# Tuning a nanobody against a bacterial hydroxylase

The starting design is a 124-residue nanobody that the prediction cannot place reliably on its target, a hydroxylase from Pseudomonadota (the sequence may cover only one domain). All structures and outcomes described here are computed, and none comes from an experiment.

Target: MSEADILDALHSVDDPEAGMSVVDLGLVYRVSASDNHVKVEMTMTSPACPLGDYLTDAVAEAVRRVSPDAEVEVVLVWDPPWTPERMSPEAQKRFGWTS

Starting nanobody: EVQLVESGGGLVRAGGSLRLSCAASLRTSPGVHVYMGWFRQDPGKEREFVAAINWDTGSTSYPDSVKGRFTISKDNARNAVYLQMNNLKPEDTAVYYCAVKLLYLRTLRTQDYWGQGTQVTVSS

Computed backbone of the complex, before any changes:
């Protein structure tokens, strides 16, 4: 399963407050895939965000669905800090002002 | 609560320039991301986006109708934003509103605040 296929699967993982995927929100910093190991490095919009465990668990589940034989590791990282400019152009239009 | 005070509007001939100012009663916070900007409105129409600045990063945005003619800038010390309007056209005539959008990073909810507006009139 390619890193691109894993990223595509993560588009199904929504932040329930925002109603947008973790990928569109720019929360996924890196996906690394090797033979039987998948590592996802991700963040939250704020260290005070209460959804950390929920979203990391949901990401791990989405990866297991497309890579059932892989060991899955999901790691929260905080450097660099998240900013709204990491969001997809579509997500930025939703939270900013439309042109 | 955010309070906004606009100034700098007035009458100018086509081709001229004006600089609008907006002072905000605003404090930045690690949990809140701030956009500031300008909108304009003709009577009976919806407010039209004119310019925005991401307060934290300095990144700016404009629609095509004003790009190259209008420039938004900020002054962190005065908690203020400015709109430099050059090469003004009669179609730029409108009430201009300063605006703030707060994005609460914990919840991704937003809150908008609006000034009372300043009239800009561009005569031919």
């Amino acid at each position: 399963m390619s890193e691109a296929d894993i990223l595509d699967a993560l588009h199904s993982v929504d932040d329930p407050e925002a109603g947008m995927s973790v990928v569109d929100l720019g929360l996924v910093y890196r996906v690394s895939a090797s033979d039987n190991h998948v590592k996802v490095e991700m963040t939250m919009t704020s260290p005070a965000c209460p959804l950390g465990d929920y979203l990391t668990d949901a990401v791990a589940e989405a990866v297991r669905r497309v890579s059932p034989d892989a060991e899955v590791e999901v790691v929260l990282v905080w450097d660099p800090p998240w900013t709204p400019e990491r969001m997809s152009p579509e997500a930025q239009k939703r939270f900013g002002w439309t042109s | 609560e955010v309070q906004l005070v606009e100034s700098g509007g007035g009458l100018v001939r086509a081709g001229g320039s004006l600089r609008l100012s907006c002072a905000a009663s605003l404090r930045t916070s690690p949990g809140v991301h701030v956009y500031m900007g300008w909108f304009r409105q003709d009577p009976g129409k919806e407010r039209e986006f004119v310019a925005a600045i991401n307060w934290d990063t300095g990144s700016t945005s404009y629609p095509d109708s004003v790009k190259g003619r209008f420039t938004i800038s900020k002054d962190n010390a005065r908690n203020a934003v400015y709109l430099q309007m050059n090469n003004l056209k009669p179609e730029d005539t409108a009430v201009y509103y300063c605006a703030v959008k707060l994005l609460y990073l914990r919840t991704l909810r937003t809150q908008d605040y609006w000034g009372q507006g300043t009239q800009v009139t561009v005569s031919s």

Residues are numbered sequentially along each chain, without an antibody numbering scheme. Every swap is in the nanobody, whose binding loops are CDR1, CDR2 and CDR3. Each trial is compared with the parent, the best design up to that point, and its swaps carry forward only if the variant becomes the new parent.

## Trial 1: Y35F + V100L

With Y35F in CDR1 and V100L in CDR3, the nanobody is expected to be a stronger binder, and it becomes the parent. A defined pose emerges, with F35 against the target's P84 and W97, and L100 just grazing W97. Phenylalanine lacks tyrosine's hydroxyl, which may suit these largely nonpolar rings, while the longer leucine could help support CDR3. Either swap might account for the gain.

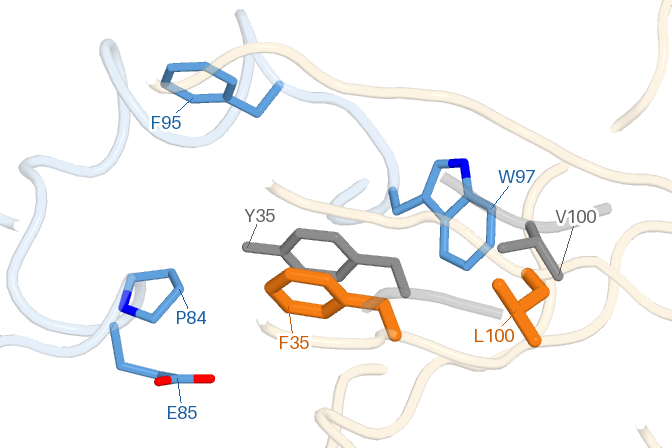
Y35F + V100L beside target P84, E85, F95 and W97, with old side chains in gray, new ones in orange and target residues in blue. The close-ups each come from a single predicted structure, whose polar contacts are dashed; only those that persist from model to model count as bonds in the text.

## Trial 2: K101L + R106L + T110F

These three CDR3 swaps are expected to give a much weaker binder. In the parent, K101 lies against the target's W97 and hydrogen-bonds to the backbone of F95, while R106 contacts target A48 and T110 contacts F95. The variant has no reliable placement. Its new side chains are all hydrophobic and cannot form hydrogen bonds, so lost polar interactions are one plausible cause.

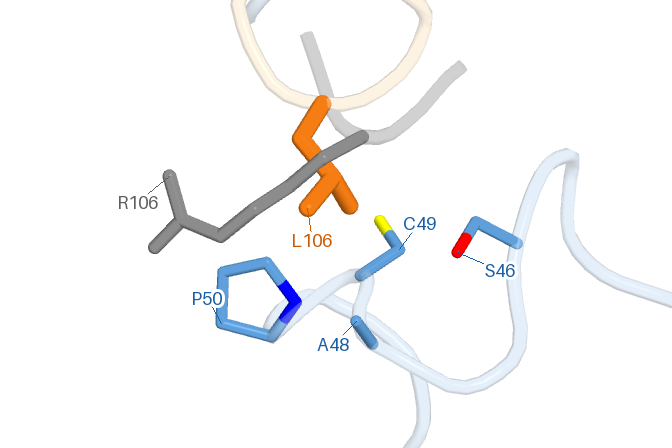
R106L, overlaid on the parent's pose, near target S46, A48, C49 and P50.

## Trial 3: F35Y + L100V + L105I

A far weaker binder is expected from F35Y + L100V + L105I. The first two swaps restore the starting residues facing the target's W97, and the pose becomes uncertain again. The third alters CDR3's L105, which rests on target W82 and makes a backbone hydrogen bond to T45. Isoleucine branches closer to the backbone and might disturb that arrangement, but the reversions alone could explain the result.

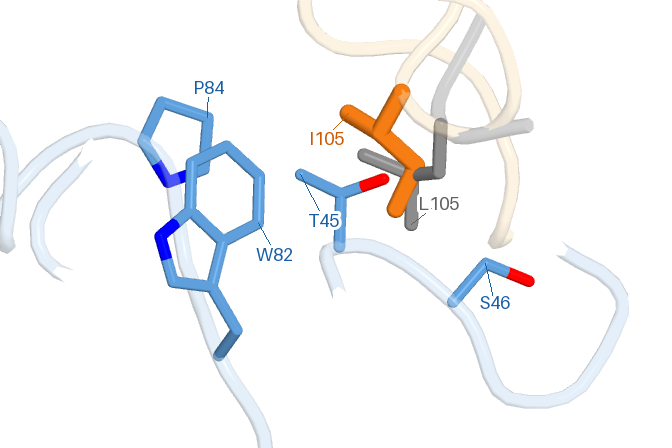
L105I among target T45, S46, W82 and P84.

## Trial 4: L103M

L103M, in CDR3, is expected to make a weaker binder. Methionine touches the same target helix residues as leucine, P84 and F95, but elsewhere the nanobody's T57 loses its hydrogen bond to target E85. A flexible, unbranched chain may fill the space between the two rings less well, although the contacts give no firm explanation.

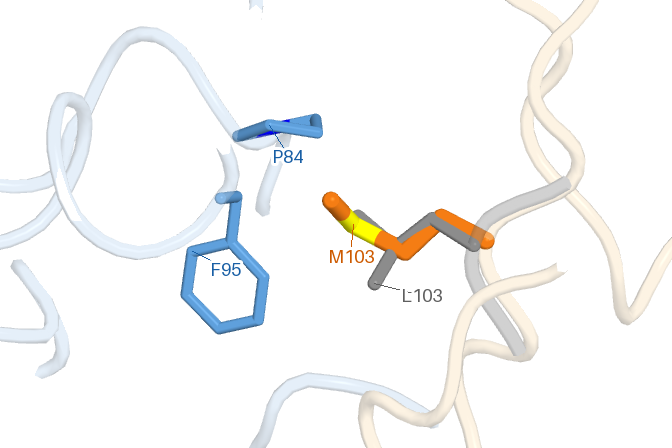
L103M next to target P84 and F95.

## Trial 5: F35H + K101V + L105S

The variant carrying F35H + K101V + L105S is expected to bind far more weakly, and its position on the target is unresolved. Histidine puts a more polar ring where F35 met the target's P84 and W97. Valine cannot reproduce lysine's reach to the F95 backbone, and serine removes most of the nonpolar surface that covered target W82. Any of these losses could matter.

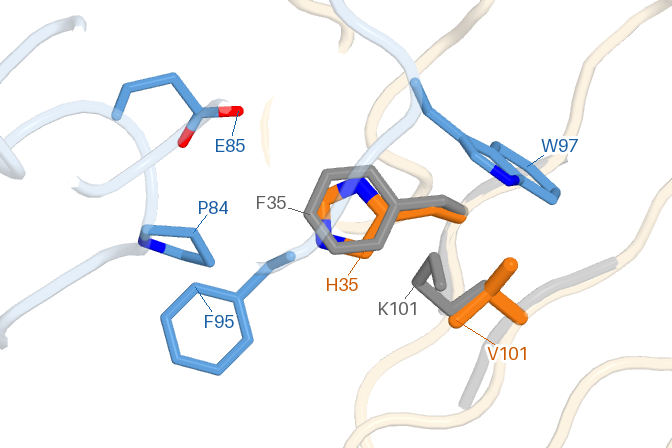
F35H + K101V, superimposed on the parent's pose, with target P84, E85, F95 and W97.

## Trial 6: S59I + K101R + L103F

Together, S59I in CDR2 and K101R + L103F in CDR3 are expected to produce a much stronger binder, which becomes the parent. I59 touches the target's E85, as serine did. R101 preserves lysine's hydrogen bond to the F95 backbone and its contact with W97, now with a flat guanidinium group of the kind that often pairs well with tryptophan.

F103 keeps leucine's contacts with target P84 and F95 and also reaches W82. Nearby, the nanobody's L105 gains contact with P84, and its R106 with target C49. The larger ring plausibly fills this aromatic patch better, though the credit belongs to the three swaps jointly.

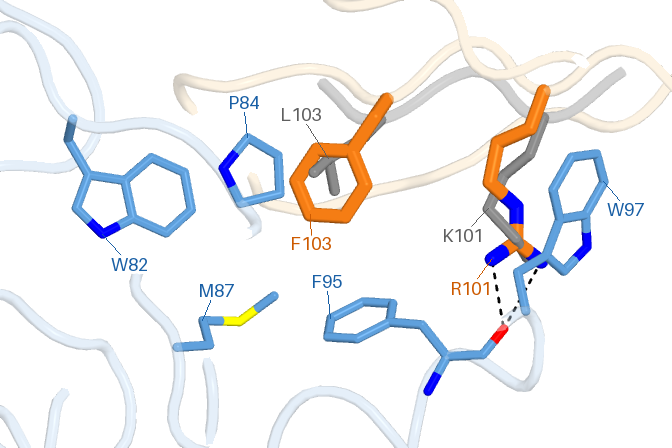
L103F + K101R with target W82, P84, M87, F95 and W97.

## Trial 7: F35L + A52F + T110D

Expected binding is much weaker with F35L + A52F + T110D, and the model no longer settles on a pose. In the parent, both F35 and CDR2's A52 touch the target's W97. Leucine removes an aromatic face there, while phenylalanine at 52 may crowd a space that fits a methyl group. D110 adds charge where threonine only brushed target F95. The effects cannot be separated.

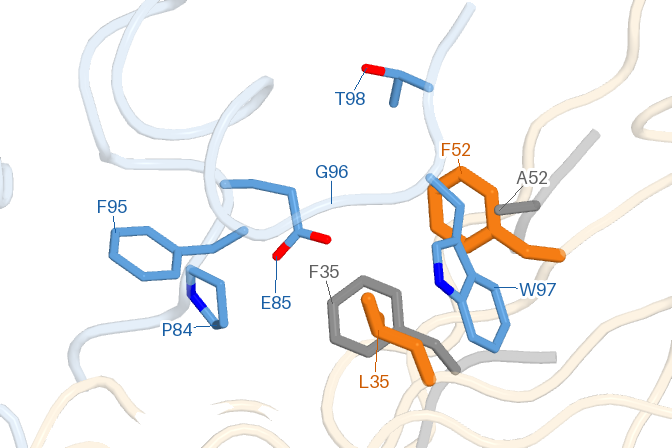
F35L + A52F around target P84, F95, G96 and W97.

## Trial 8: Q111S

Q111S, late in CDR3, is expected to yield a weaker binder. Neither glutamine nor serine makes lasting contact with the target, yet the nanobody's R106 loses touch with target C49. An indirect change in loop shape is possible, but the contacts leave the cause open.

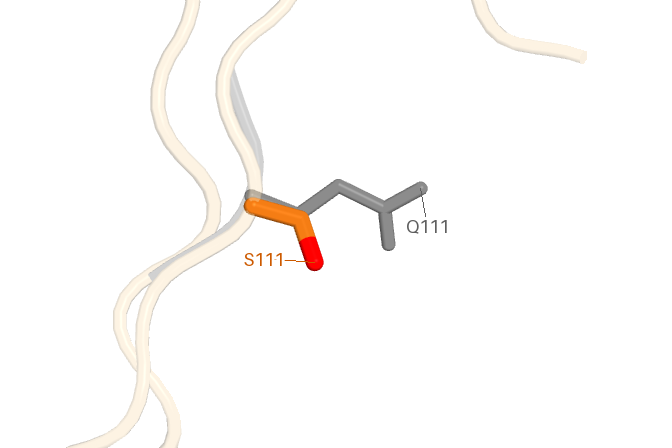
Q111S, with no target residue close enough to be drawn.

## Trial 9: H33E

The single CDR1 swap H33E is expected to make the nanobody a far weaker binder. Histidine sits against the target's T83 and P84, whereas the glutamate variant cannot be placed with confidence. The swap removes a ring that can lie against proline and probably brings negative charge near target E85. Both could be unfavorable.

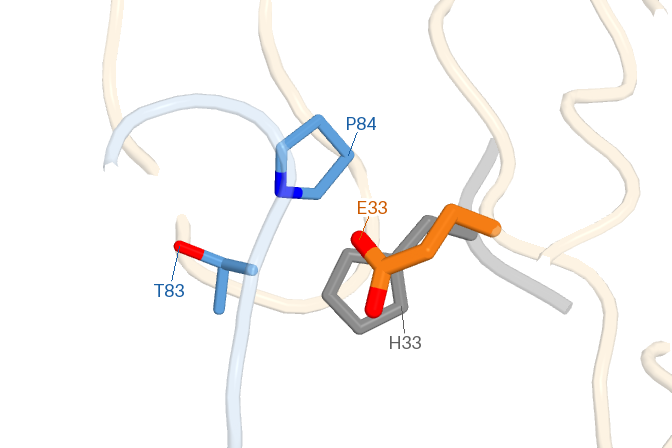
H33E beside target T83 and P84.

## Trial 10: N54L

A much weaker binder is expected when CDR2 carries N54L. Asparagine touches and hydrogen-bonds to the target's E85, and with leucine no dependable pose remains. Leucine is similar in size but offers the carboxylate no hydrogen-bond donor. Because this swap is made alone, it suggests that polarity matters at position 54.

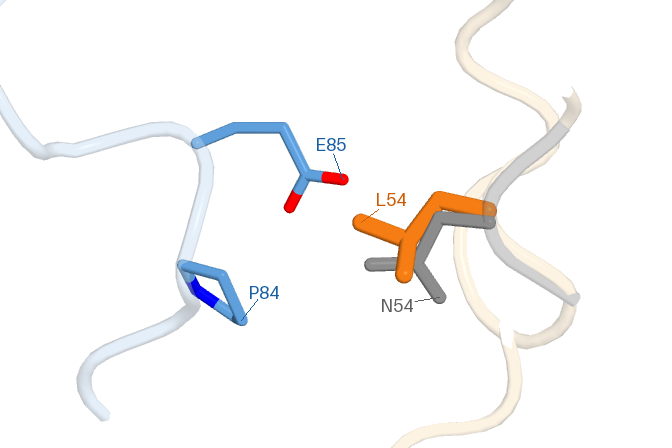
N54L, laid over the parent's pose, near target P84 and E85.

## Trial 11: F35Y + R101K + F103L

The reversions F35Y + R101K + F103L are expected to give a far weaker binder. The pose survives: Y35 still meets the target's P84 and W97, and K101 keeps the hydrogen bond to the F95 backbone while touching F95, G96 and W97. L103, however, no longer reaches target W82.

The nanobody also loses L105's contact with P84, R106's with C49 and T57's hydrogen bond to E85. New contacts from its F49 to target S99 and its L108 to F95 evidently do not compensate. The pattern largely reverses trial 6, consistent with a role for F103, though it does not isolate one.

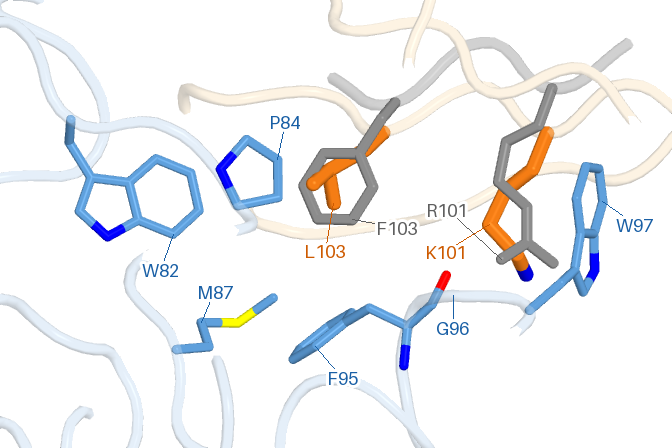
F103L + R101K with target W82, P84, F95, G96 and W97.

## Trial 12: T57I + F103S

With T57I in CDR2 and F103S in CDR3, the design is expected to be a much weaker binder. Its placement becomes uncertain. T57 had touched the target's T83 and hydrogen-bonded to E85, a bond that isoleucine's side chain cannot make. Serine at 103 would leave much of the patch formed by target W82, P84 and F95 uncovered, which may be the greater cost.

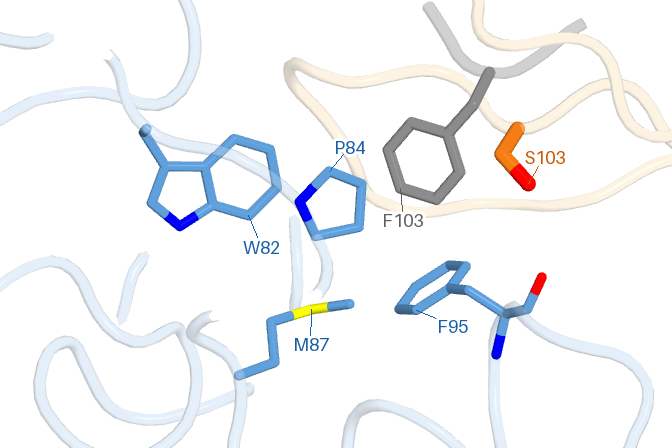
F103S facing target W82, P84, M87 and F95.

## Trial 13: F35W + R101H + F103V

F35W + R101H + F103V is expected to be a far weaker binder than the parent, and no clear pose is found. Tryptophan may be too bulky for F35's place between the target's P84 and W97. Histidine may be too short to make arginine's bond to the F95 backbone, and valine too small to span W82 and F95. The three swaps share the blame.

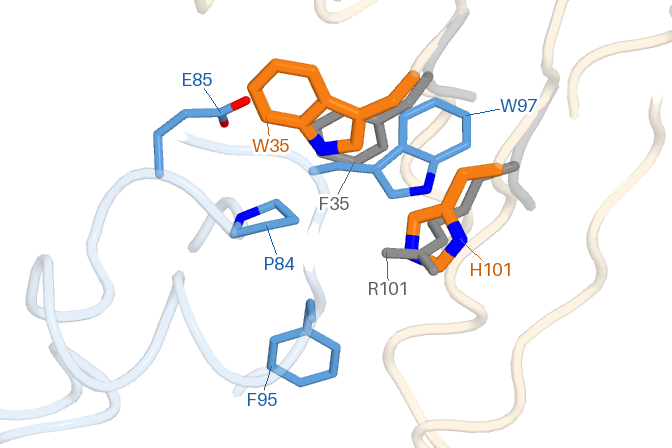
R101H + F35W, overlaid on the parent's pose, with target P84, E85, F95 and W97.

## Trial 14: F103I + L105M + L108V

This set of CDR3 swaps is expected to weaken binding greatly. In the parent, F103, L105 and L108 all lie against the target's W82, and the two leucines also engage T45. The replacements are all hydrophobic, yet the model cannot position the variant reliably. The inference is that this cluster needs particular shapes as well as nonpolar character.

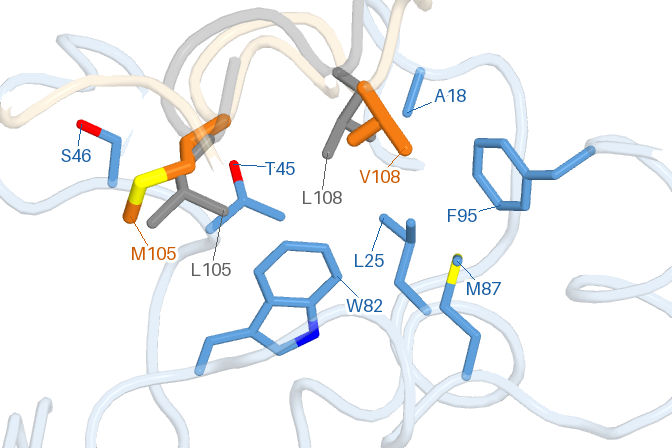
L108V + L105M near target T45, S46, W82, M87 and F95.

## Trial 15: D56N

D56N, in CDR2, is expected to give a stronger binder and becomes the parent. Neither residue touches the target consistently, and the neighboring T57 even loses its hydrogen bond to target E85, so direct contacts do not explain the gain. One possibility is that removing a negative charge from the loop facing E85 eases repulsion.

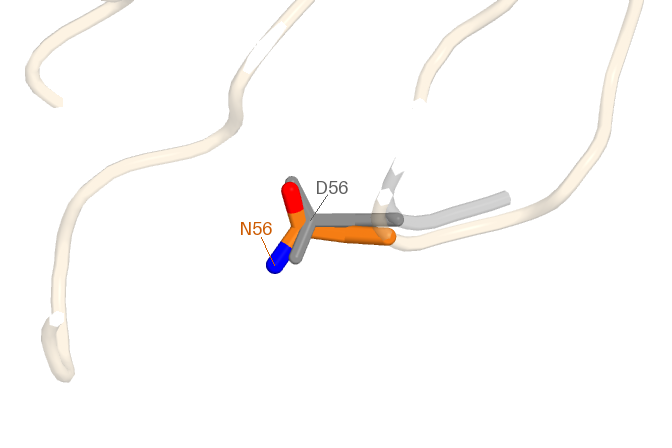
D56N, with no target residue near enough to appear.

## Trial 16: L100V + F103L + D112E

A far weaker binder is expected from L100V + F103L + D112E, all in CDR3. V100 skims the target's W97 as leucine did, and E112 meets it more fully than aspartate. L103 retains target P84 and F95 but loses W82 and M87, both of which F103 reaches in this parent.

Elsewhere in the nanobody, R101 loses its hydrogen bond to F95, L105 its contact with P84 and L108 its contact with W82. F35 and F49 gain target G96 and S99, respectively, and T57 regains its bond to E85. As in trial 11, thinner coverage of W82 accompanies the decline and may outweigh such gains.

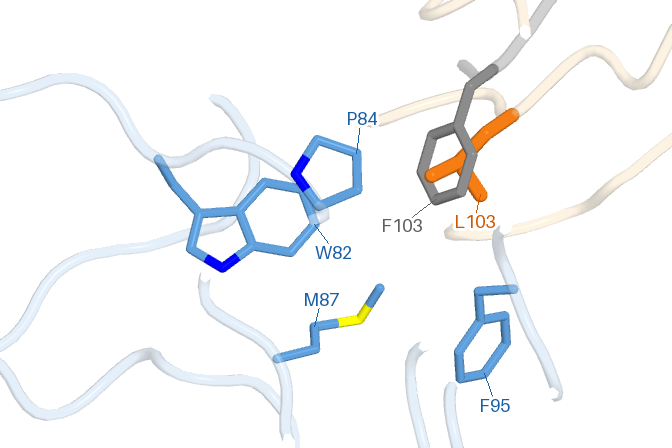
F103L among target W82, P84, M87 and F95.

## The final design and what the target wants

The best design is the variant from trial 15, carrying Y35F + D56N + S59I + V100L + K101R + L103F. It has a confidently predicted interface and is expected to be a much stronger binder than the starting nanobody.

Final nanobody: EVQLVESGGGLVRAGGSLRLSCAASLRTSPGVHVFMGWFRQDPGKEREFVAAINWNTGITSYPDSVKGRFTISKDNARNAVYLQMNNLKPEDTAVYYCALRLFYLRTLRTQDYWGQGTQVTVSS

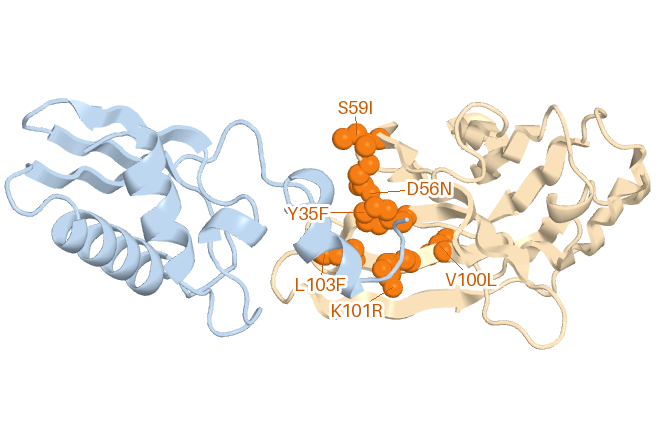
The final complex, with the target in pale blue, the nanobody in pale orange and side chains that differ from the start as orange spheres.

The predictions favor close nonpolar packing around the target's two tryptophans. At W82, the nanobody's F103 also spans P84, M87 and F95, supported by L105 and L108. An aromatic ring at 103 appears best, although it is never introduced alone. Target W97 is surrounded by F35, the framework residues F39 and F49, the small A52 and A99, and R101.

The predictions also favor well-placed polar groups: a long, basic donor at 101 for the target's F95 backbone, asparagine at 54 for E85, and histidine at 33 against T83 and P84. The backbone of L105 bonds to target T45, and R106 to the backbone of A48. T57 and I59 add contact with T83 and E85, respectively, but the T57 hydrogen bond to E85 does not track the outcomes.

Single swaps argue against acidic residues at 33 and 56, leucine at 54, methionine at 103 and serine at 111. Combined swaps suggest, less firmly, avoiding smaller side chains at 103, bulk at 52 and reshaping of the leucines at 105 and 108.